Minibinder design against a Zixibacteria pyrophosphokinase

The target is 2-amino-4-hydroxy-6-hydroxymethyldihydropteridine pyrophosphokinase from an unclassified Zixibacteria organism, possibly one domain of it: MKSTVYLAFGSNLGDREGNLCKACEMIASMEGFELIECSPIYINPAMEMAEPAPGFLNMVAKGDYAYRPLELLNQIELIEKKLGRADKGGYKPRTIDIDILLFGKEVIETERLSVPHRKLTMRPFFLVPLLQIEPELIHPVTGEKVATYLRDGDQAQMILYKDNLFRNV

The starting binder has 79 residues: SEQERLEQANKDIKAKIEVEKQKVAKVNREIEAETSKKNKADKEAEADAILQKGFGLIREMGVIQAQQKEVRERLAAAQ

Folding the sequences together gives this model.
């Protein structure tokens, strides 16, 4: 029986959009994973102007996953390592972050794994993309709509960068 | 209709993706069982080729699904 999962992606070095695309392709190719929907890609313009590094590009993917949360974490860690290693050949290290935001209605708190993500309700770069694809989502611990955790200005701060990760026009 | 054609295209691309996933899973199991360094490297190259084809199909699926969303939005706006 597959569980609905939500994964957050972030990149702030090198070819940020390319890193998101590679990560999403690798996740979607994972055994037991079915990609259902990707959010638009967002950026915080204030962070983009900051020196020395550009801001993060952020997105969320919805999928169905057939295996246990810890196995998903193990596969995510392998993907993050591969993408970091692939970018090290004479070029400075690249950052890709893949976080499990939610795994069905599971509530897990261990040293390696916290589901729901500990910062889910605090980070606009998690909430804005997530709520674009799941506006009526209910938090499995609090029982509240996840939308209630958006604060004034959070939506406006997260600027649309690209409507669809896979469109090249 | 455009909606029916896109729905069929989405079903077809999903089936193609699943075929490639099953192919790479089989090759990965063969890699796990393989003891020859040369044969293992050959199988790893085969698995990578299958993955690259799957990546292309996943990109095509993403485009189809975006088009489906656009059609749904146009139809809803026409109401």
């Amino acid at each position: 029986m597959k569980s609905t999962v939500y994964l957050a992606f972030g990149s702030n070095l090198g070819d940020r959009e390319g890193n998101l695309c590679k990560a999403c392709e690798m996740i979607a190719s994972m055994e037991g994973f079915e990609l259902i929907e990707c959010s638009p890609i967002y950026i915080n313009p204030a962070m983009e102007m900051a020196e020395p590094a550009p801001g993060f590009l952020n997105m969320v993917a919805k999928g169905d996953y057939a295996y246990r949360p810890l196995e998903l974490l193990n596969q995510i860690e392998l993907i993050e390592k591969k993408l970091g290693r692939a970018d090290k050949g004479g070029y400075k290290p690249r950052t890709i972050d893949i976080d499990i935001l939610l795994f069905g209605k599971e509530v897990i708190e261990t040293e390696r794994l916290s589901v729901p993500h500990r910062k889910l309700t605090m980070r606009p770069f998690f909430l804005v993309p997530l709520l674009q694809i799941e506006p009526e989502l209910i938090h499995p611990v609090t029982g509240e709509k996840v939308a209630t955790y958006l604060r004034d200005g959070d939506q406006a701060q997260m600027i649309l960068y690209k409507d669809n990760l896979f469109r090249n026009v | 209709s455009e909606q029916e054609r896109l729905e069929q295209a989405n079903k077809d691309i999903k089936a193609k993706i699943e075929v490639e996933k099953q192919k790479v899973a089989k090759v990965n199991r063969e890699i796990e069982a393989e003891t020859s360094k040369k044969n293992k490297a050959d199988k790893e190259a085969e698995a990578d080729a299958i993955l690259q084809k799957g990546f292309g199909l996943i990109r095509e699926m993403g485009v189809i699904q975006a088009q489906q969303k656009e059609v749904r939005e146009r139809l809803a706006a026409a109401q």

The binder lays two helices against a site formed by the target's helix around Glu25 to Ser29, the following loop, the strand from Phe33 to Cys38, and residues near Phe166. All structures and binding effects described here are computed, and none is measured. Each variant is made from the current lead, the best design so far, and compared with it.

Phe55Tyr + Arg59Gly + Met61Arg changes the binder's second helix. Phe55 packs on target Glu25, Met26 and Ser29, Arg59 forms a salt bridge with Glu25 and rests on Phe166, and Met61 grazes Leu35. The variant ranks far worse, with no reliable pose. Glycine cannot replace arginine's charge or packing, but any of the edits could be responsible.

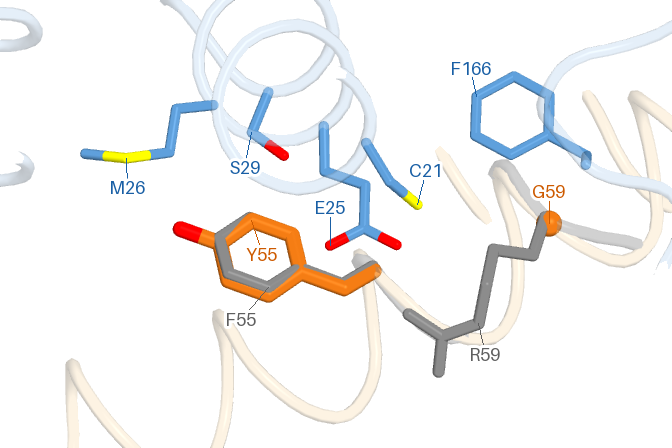
Phe55Tyr and Arg59Gly overlaid on the earlier pose near target Glu25, Met26 and Phe166, with old side chains gray, new ones orange and target residues blue. Throughout, dashed lines are the polar contacts of just the one model drawn; the text follows the consensus of the predictions, so the two can differ.

Lys14His replaces a first-helix lysine that forms a salt bridge with target Glu34. It comes out ahead in the prediction and becomes the current lead. His14 packs on Glu34 and hydrogen-bonds to the backbone of Leu35, which binder Gln65 now also reaches, while Phe55 loses touch with target Ser29. A compact polar ring may suit this exposed strand edge better than a flexible charge.

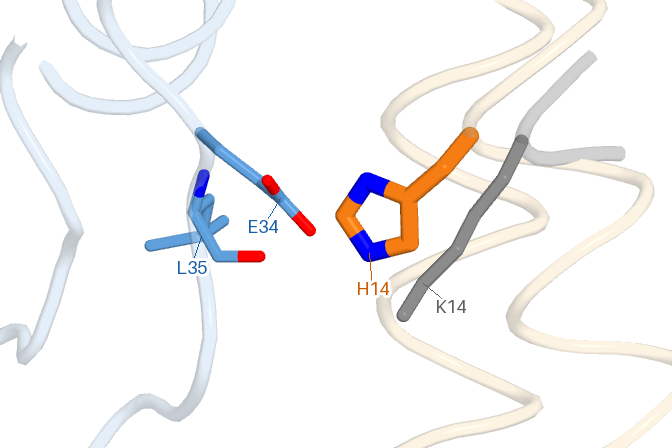
Lys14His beside target Glu34 and Leu35.

Lys21Gln edits a first-helix residue that hydrogen-bonds to the backbone of target Ala28, Met30 and Phe33 and packs on Ser29. The variant ranks far worse and has no dependable placement. In this setting, lysine's charge or reach may be needed where the target helix ends.

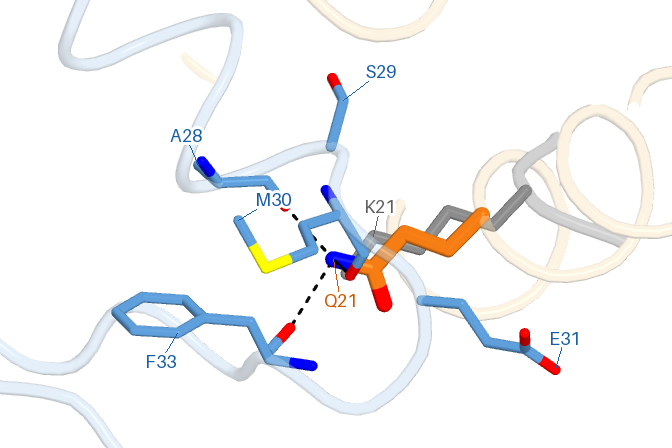
Lys21Gln near target Ala28, Met30 and Phe33.

Arg59Ile + Gly62Leu + Val63Met alters the arginine paired with target Glu25, along with two residues that brush Phe166. It falls far behind in the prediction, without a convincing pose. Losing the salt bridge and crowding the gap at binder position 62 are both plausible causes.

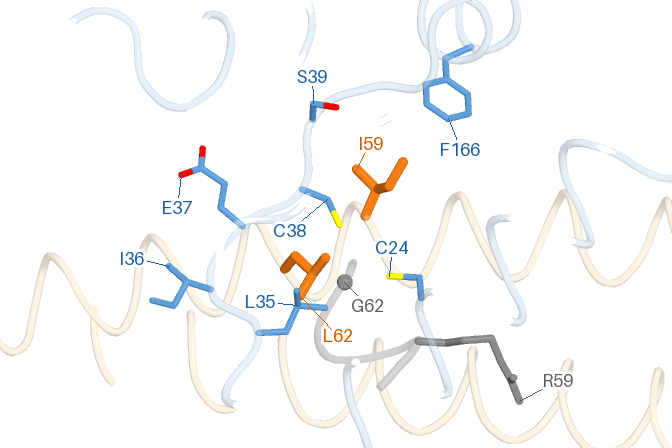
Gly62Leu and Arg59Ile with the target's Leu35 to Ser39 stretch and Phe166.

In Phe55His + Glu70Asp + Arg72Glu, the original phenylalanine packs on target Glu25 and Met26, while Glu70 and Arg72 form salt bridges with target Arg167 and Glu37. The result ranks far worse, and its placement is uncertain. Glu72 would face a like charge and histidine is less hydrophobic than phenylalanine, though neither effect is isolated.

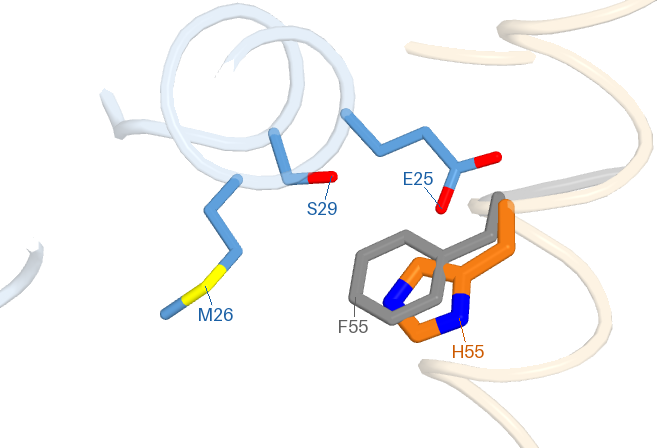
Phe55His overlaid on the earlier pose beside target Glu25, Met26 and Ser29.

Lys21Gln + Asn28Phe + Gln65Leu combines the edit at the end of the target helix with two others. Asn28 has no lasting contact, and Gln65 hydrogen-bonds to the backbone of target Leu35 and Ile36. This variant ranks better and becomes the current lead. Gln21 keeps lysine's backbone bonds and extends its packing to target Met30 and Glu31, Leu65 packs on Leu35 and Ile36, and Phe28 stays off the interface. Binder Ala25 now packs on target Glu31 and Arg29 pairs with it, while Glu70 loses its salt bridge. Since Lys21Gln alone fared badly, it evidently depends on a companion edit, perhaps through leucine's hydrophobic fit on the strand.

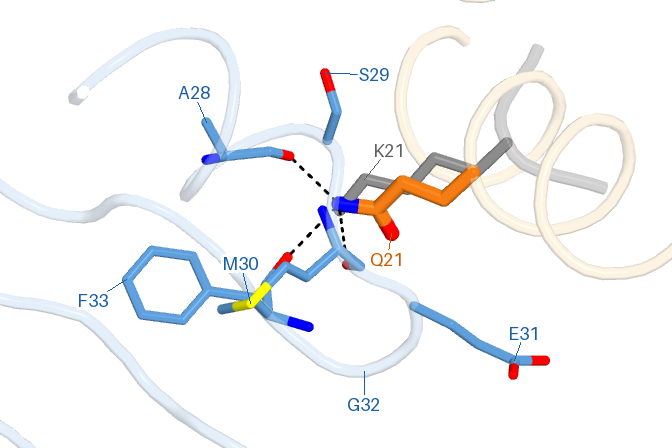
Lys21Gln against the target segment from Ala28 to Phe33.

His14Lys restores the starting residue where histidine packs on target Glu34 and bonds to the Leu35 backbone. It comes out far behind in the prediction, with no reliable pose. Both comparisons at this position favor histidine, suggesting that its fit on the strand is worth more than a possible salt bridge.

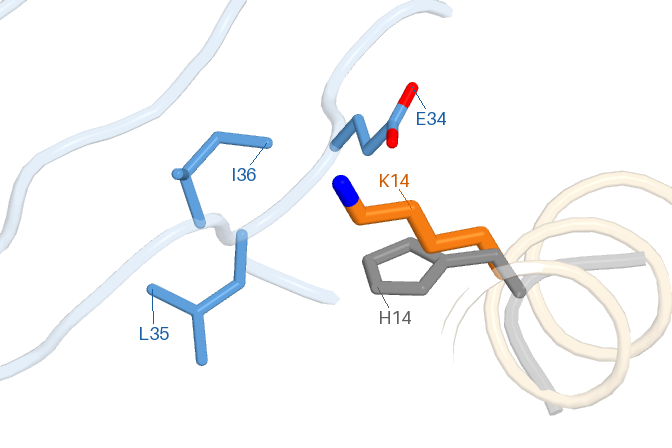
His14Lys overlaid on the earlier pose near target Glu34, Leu35 and Ile36.

Lys69Glu reverses the charge of a second-helix residue that hydrogen-bonds to target Gln132. The variant ranks far worse and cannot be placed with confidence. Glutamate probably forfeits that bond and may be repelled by nearby target Glu37.

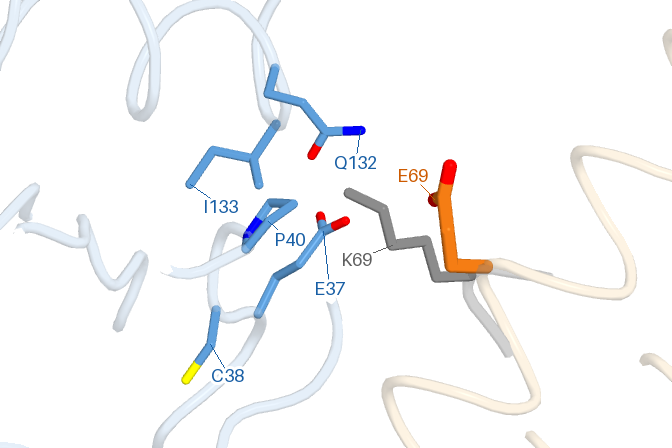
Lys69Glu overlaid on the earlier pose near target Glu37 and Gln132.

Asp12Glu + Asn39Thr + Asp48Glu changes three binder residues with no lasting target contact. The variant ranks better, and all three edits pass into the current lead. Glu48 forms a salt bridge with target Lys82, while the other two remain off the interface. Glutamate's extra reach is a likely explanation, although the edits are not tested separately.

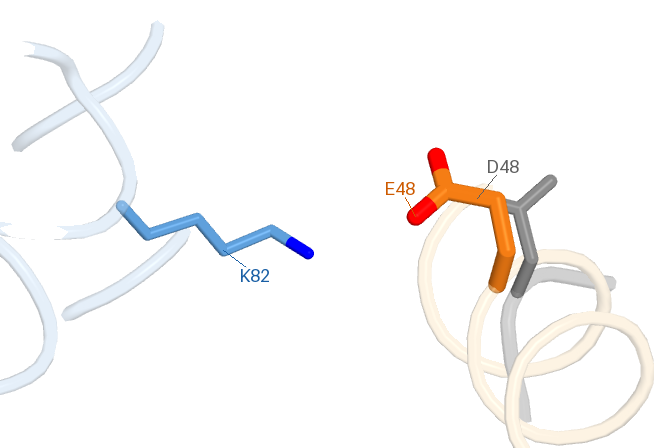
Asp48Glu beside target Lys82.

Gln21Arg replaces the glutamine that bonds to the backbone of target Ala28, Met30 and Phe33. The prediction puts it far behind, with no trustworthy pose. Arginine can donate hydrogen bonds, but its large head group may not fit this turn.

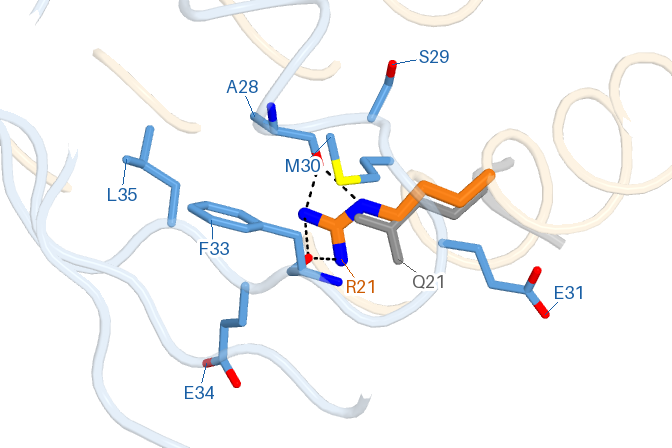
Gln21Arg near target Ala28, Met30 and Phe33.

Val24Glu changes a first-helix residue that only grazes target Ser29. It ranks worse. Glu24 makes equally little contact, and the salt bridge from binder Arg29 to target Glu31 disappears. The added negative charge may disturb that pairing.

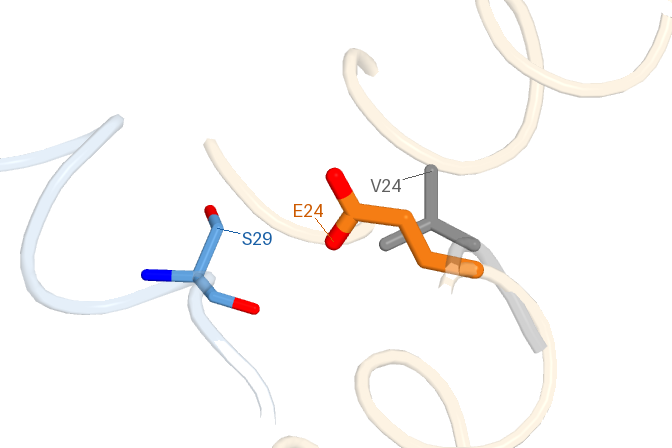
Val24Glu beside target Ser29.

Gly56Pro edits a second-helix position with no steady contact. It comes out far ahead in the prediction and becomes the current lead. Pro56 also stays off the target, but binder Leu51 now packs on target Met26, and His14 loses its backbone bond. These contacts do not explain so large a gain. Proline usually disrupts helices, and here it might bend or stiffen one usefully.

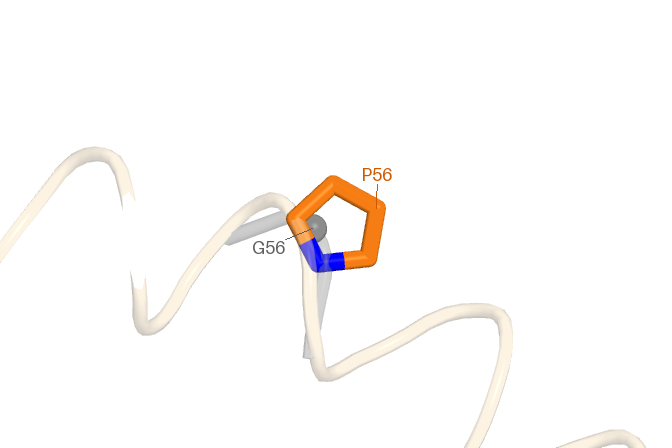
Gly56Pro, with no target residue close enough to be drawn.

His14Tyr + Gln21Leu + Ile58Glu alters the histidine on target Glu34, the backbone-bonding glutamine, and an isoleucine packed on target Glu25, Ala28 and Ser29. It ranks far worse, with no dependable pose. Leucine's side chain cannot hydrogen-bond and Glu58 would sit near target Glu25, but the blame cannot be divided.

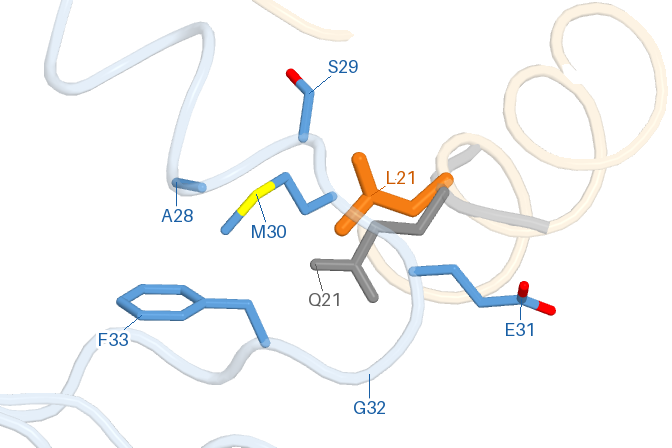
Gln21Leu overlaid on the earlier pose at target Ala28 to Phe33.

Gln21Lys returns the starting residue to the position that grips the target backbone at Ala28, Met30 and Phe33. The variant falls far behind in the prediction. Lys21 keeps the Phe33 bond and packs on Ser29 and Met30, but misses the other backbone bonds and Glu31. Binder Val63 gains packing on target Phe166, while Leu51 leaves Met26. Lysine served in the earlier designs, so the preference here seems to depend on the surrounding edits.

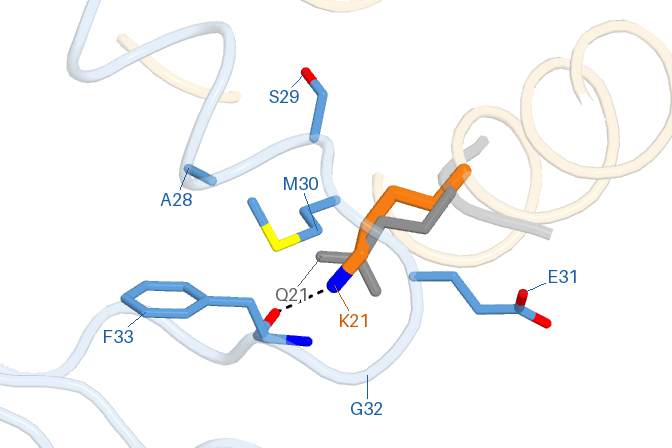
Gln21Lys against target Ser29, Met30 and Phe33.

Gln21Glu swaps that same backbone-bonding amide for a carboxylate of similar size. It ranks far worse and yields no confident placement. Charged glutamate cannot donate hydrogen bonds to backbone carbonyls, which likely matters more than shape.

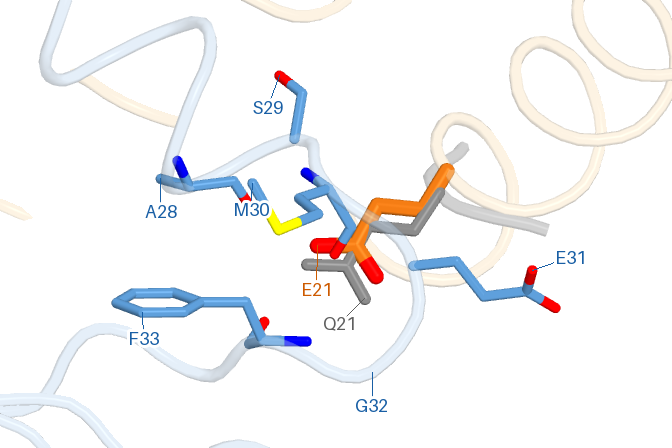
Gln21Glu near target Ala28, Met30, Glu31 and Phe33.

Gln21Leu + Phe55Pro + Ile58Asn replaces the glutamine at the target's loop and two hydrophobic residues that together cover target Glu25, Met26, Ala28 and Ser29. It comes out far behind in the prediction, without a reliable pose. Lost hydrogen bonding, reduced packing and a second proline next to binder Pro56 could all contribute.

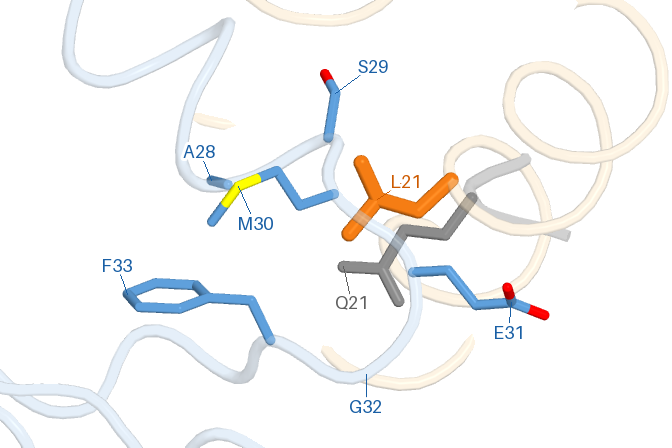
Gln21Leu overlaid on the earlier pose near target Ala28, Met30 and Phe33.

The best design overall carries Asp12Glu + Lys14His + Lys21Gln + Asn28Phe + Asn39Thr + Asp48Glu + Gly56Pro + Gln65Leu. It ranks far better than the start, and its predicted interface is confident. Its sequence is: SEQERLEQANKEIHAKIEVEQQKVAKVFREIEAETSKKTKADKEAEAEAILQKGFPLIREMGVILAQQKEVRERLAAAQ

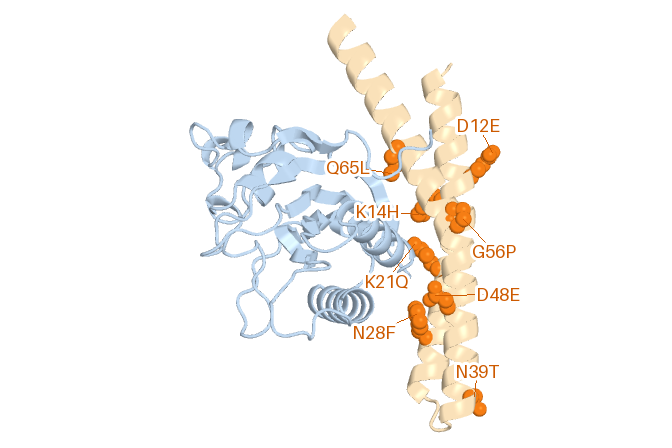
The whole final complex, with the target pale blue, the binder pale orange and side chains that differ from the start as orange spheres.

On the binder's first helix, the predictions favor histidine at 14 against target Glu34 and a hydrogen-bond donor at 21 for the backbone of target Ala28, Met30 and Phe33. With the other retained edits present, that donor is glutamine. On the second helix they favor proline at 56, for unclear reasons, and hydrophobic cover: Leu51, Phe55 and Ile58 over the target helix, and Leu65 on target Leu35 and Ile36. Around these, binder Arg29, Arg59 and Arg72 pair with target Glu31, Glu25 and Glu37, binder Glu48 reaches target Lys82, and binder Lys69 bonds to target Gln132. Most of these packing and charged positions are either unedited or tested only in combination, so their individual weight is uncertain. In the final setting, the predictions argue against glutamate at binder positions 21, 24 and 69, arginine at 21, and a return to lysine at 14 or 21.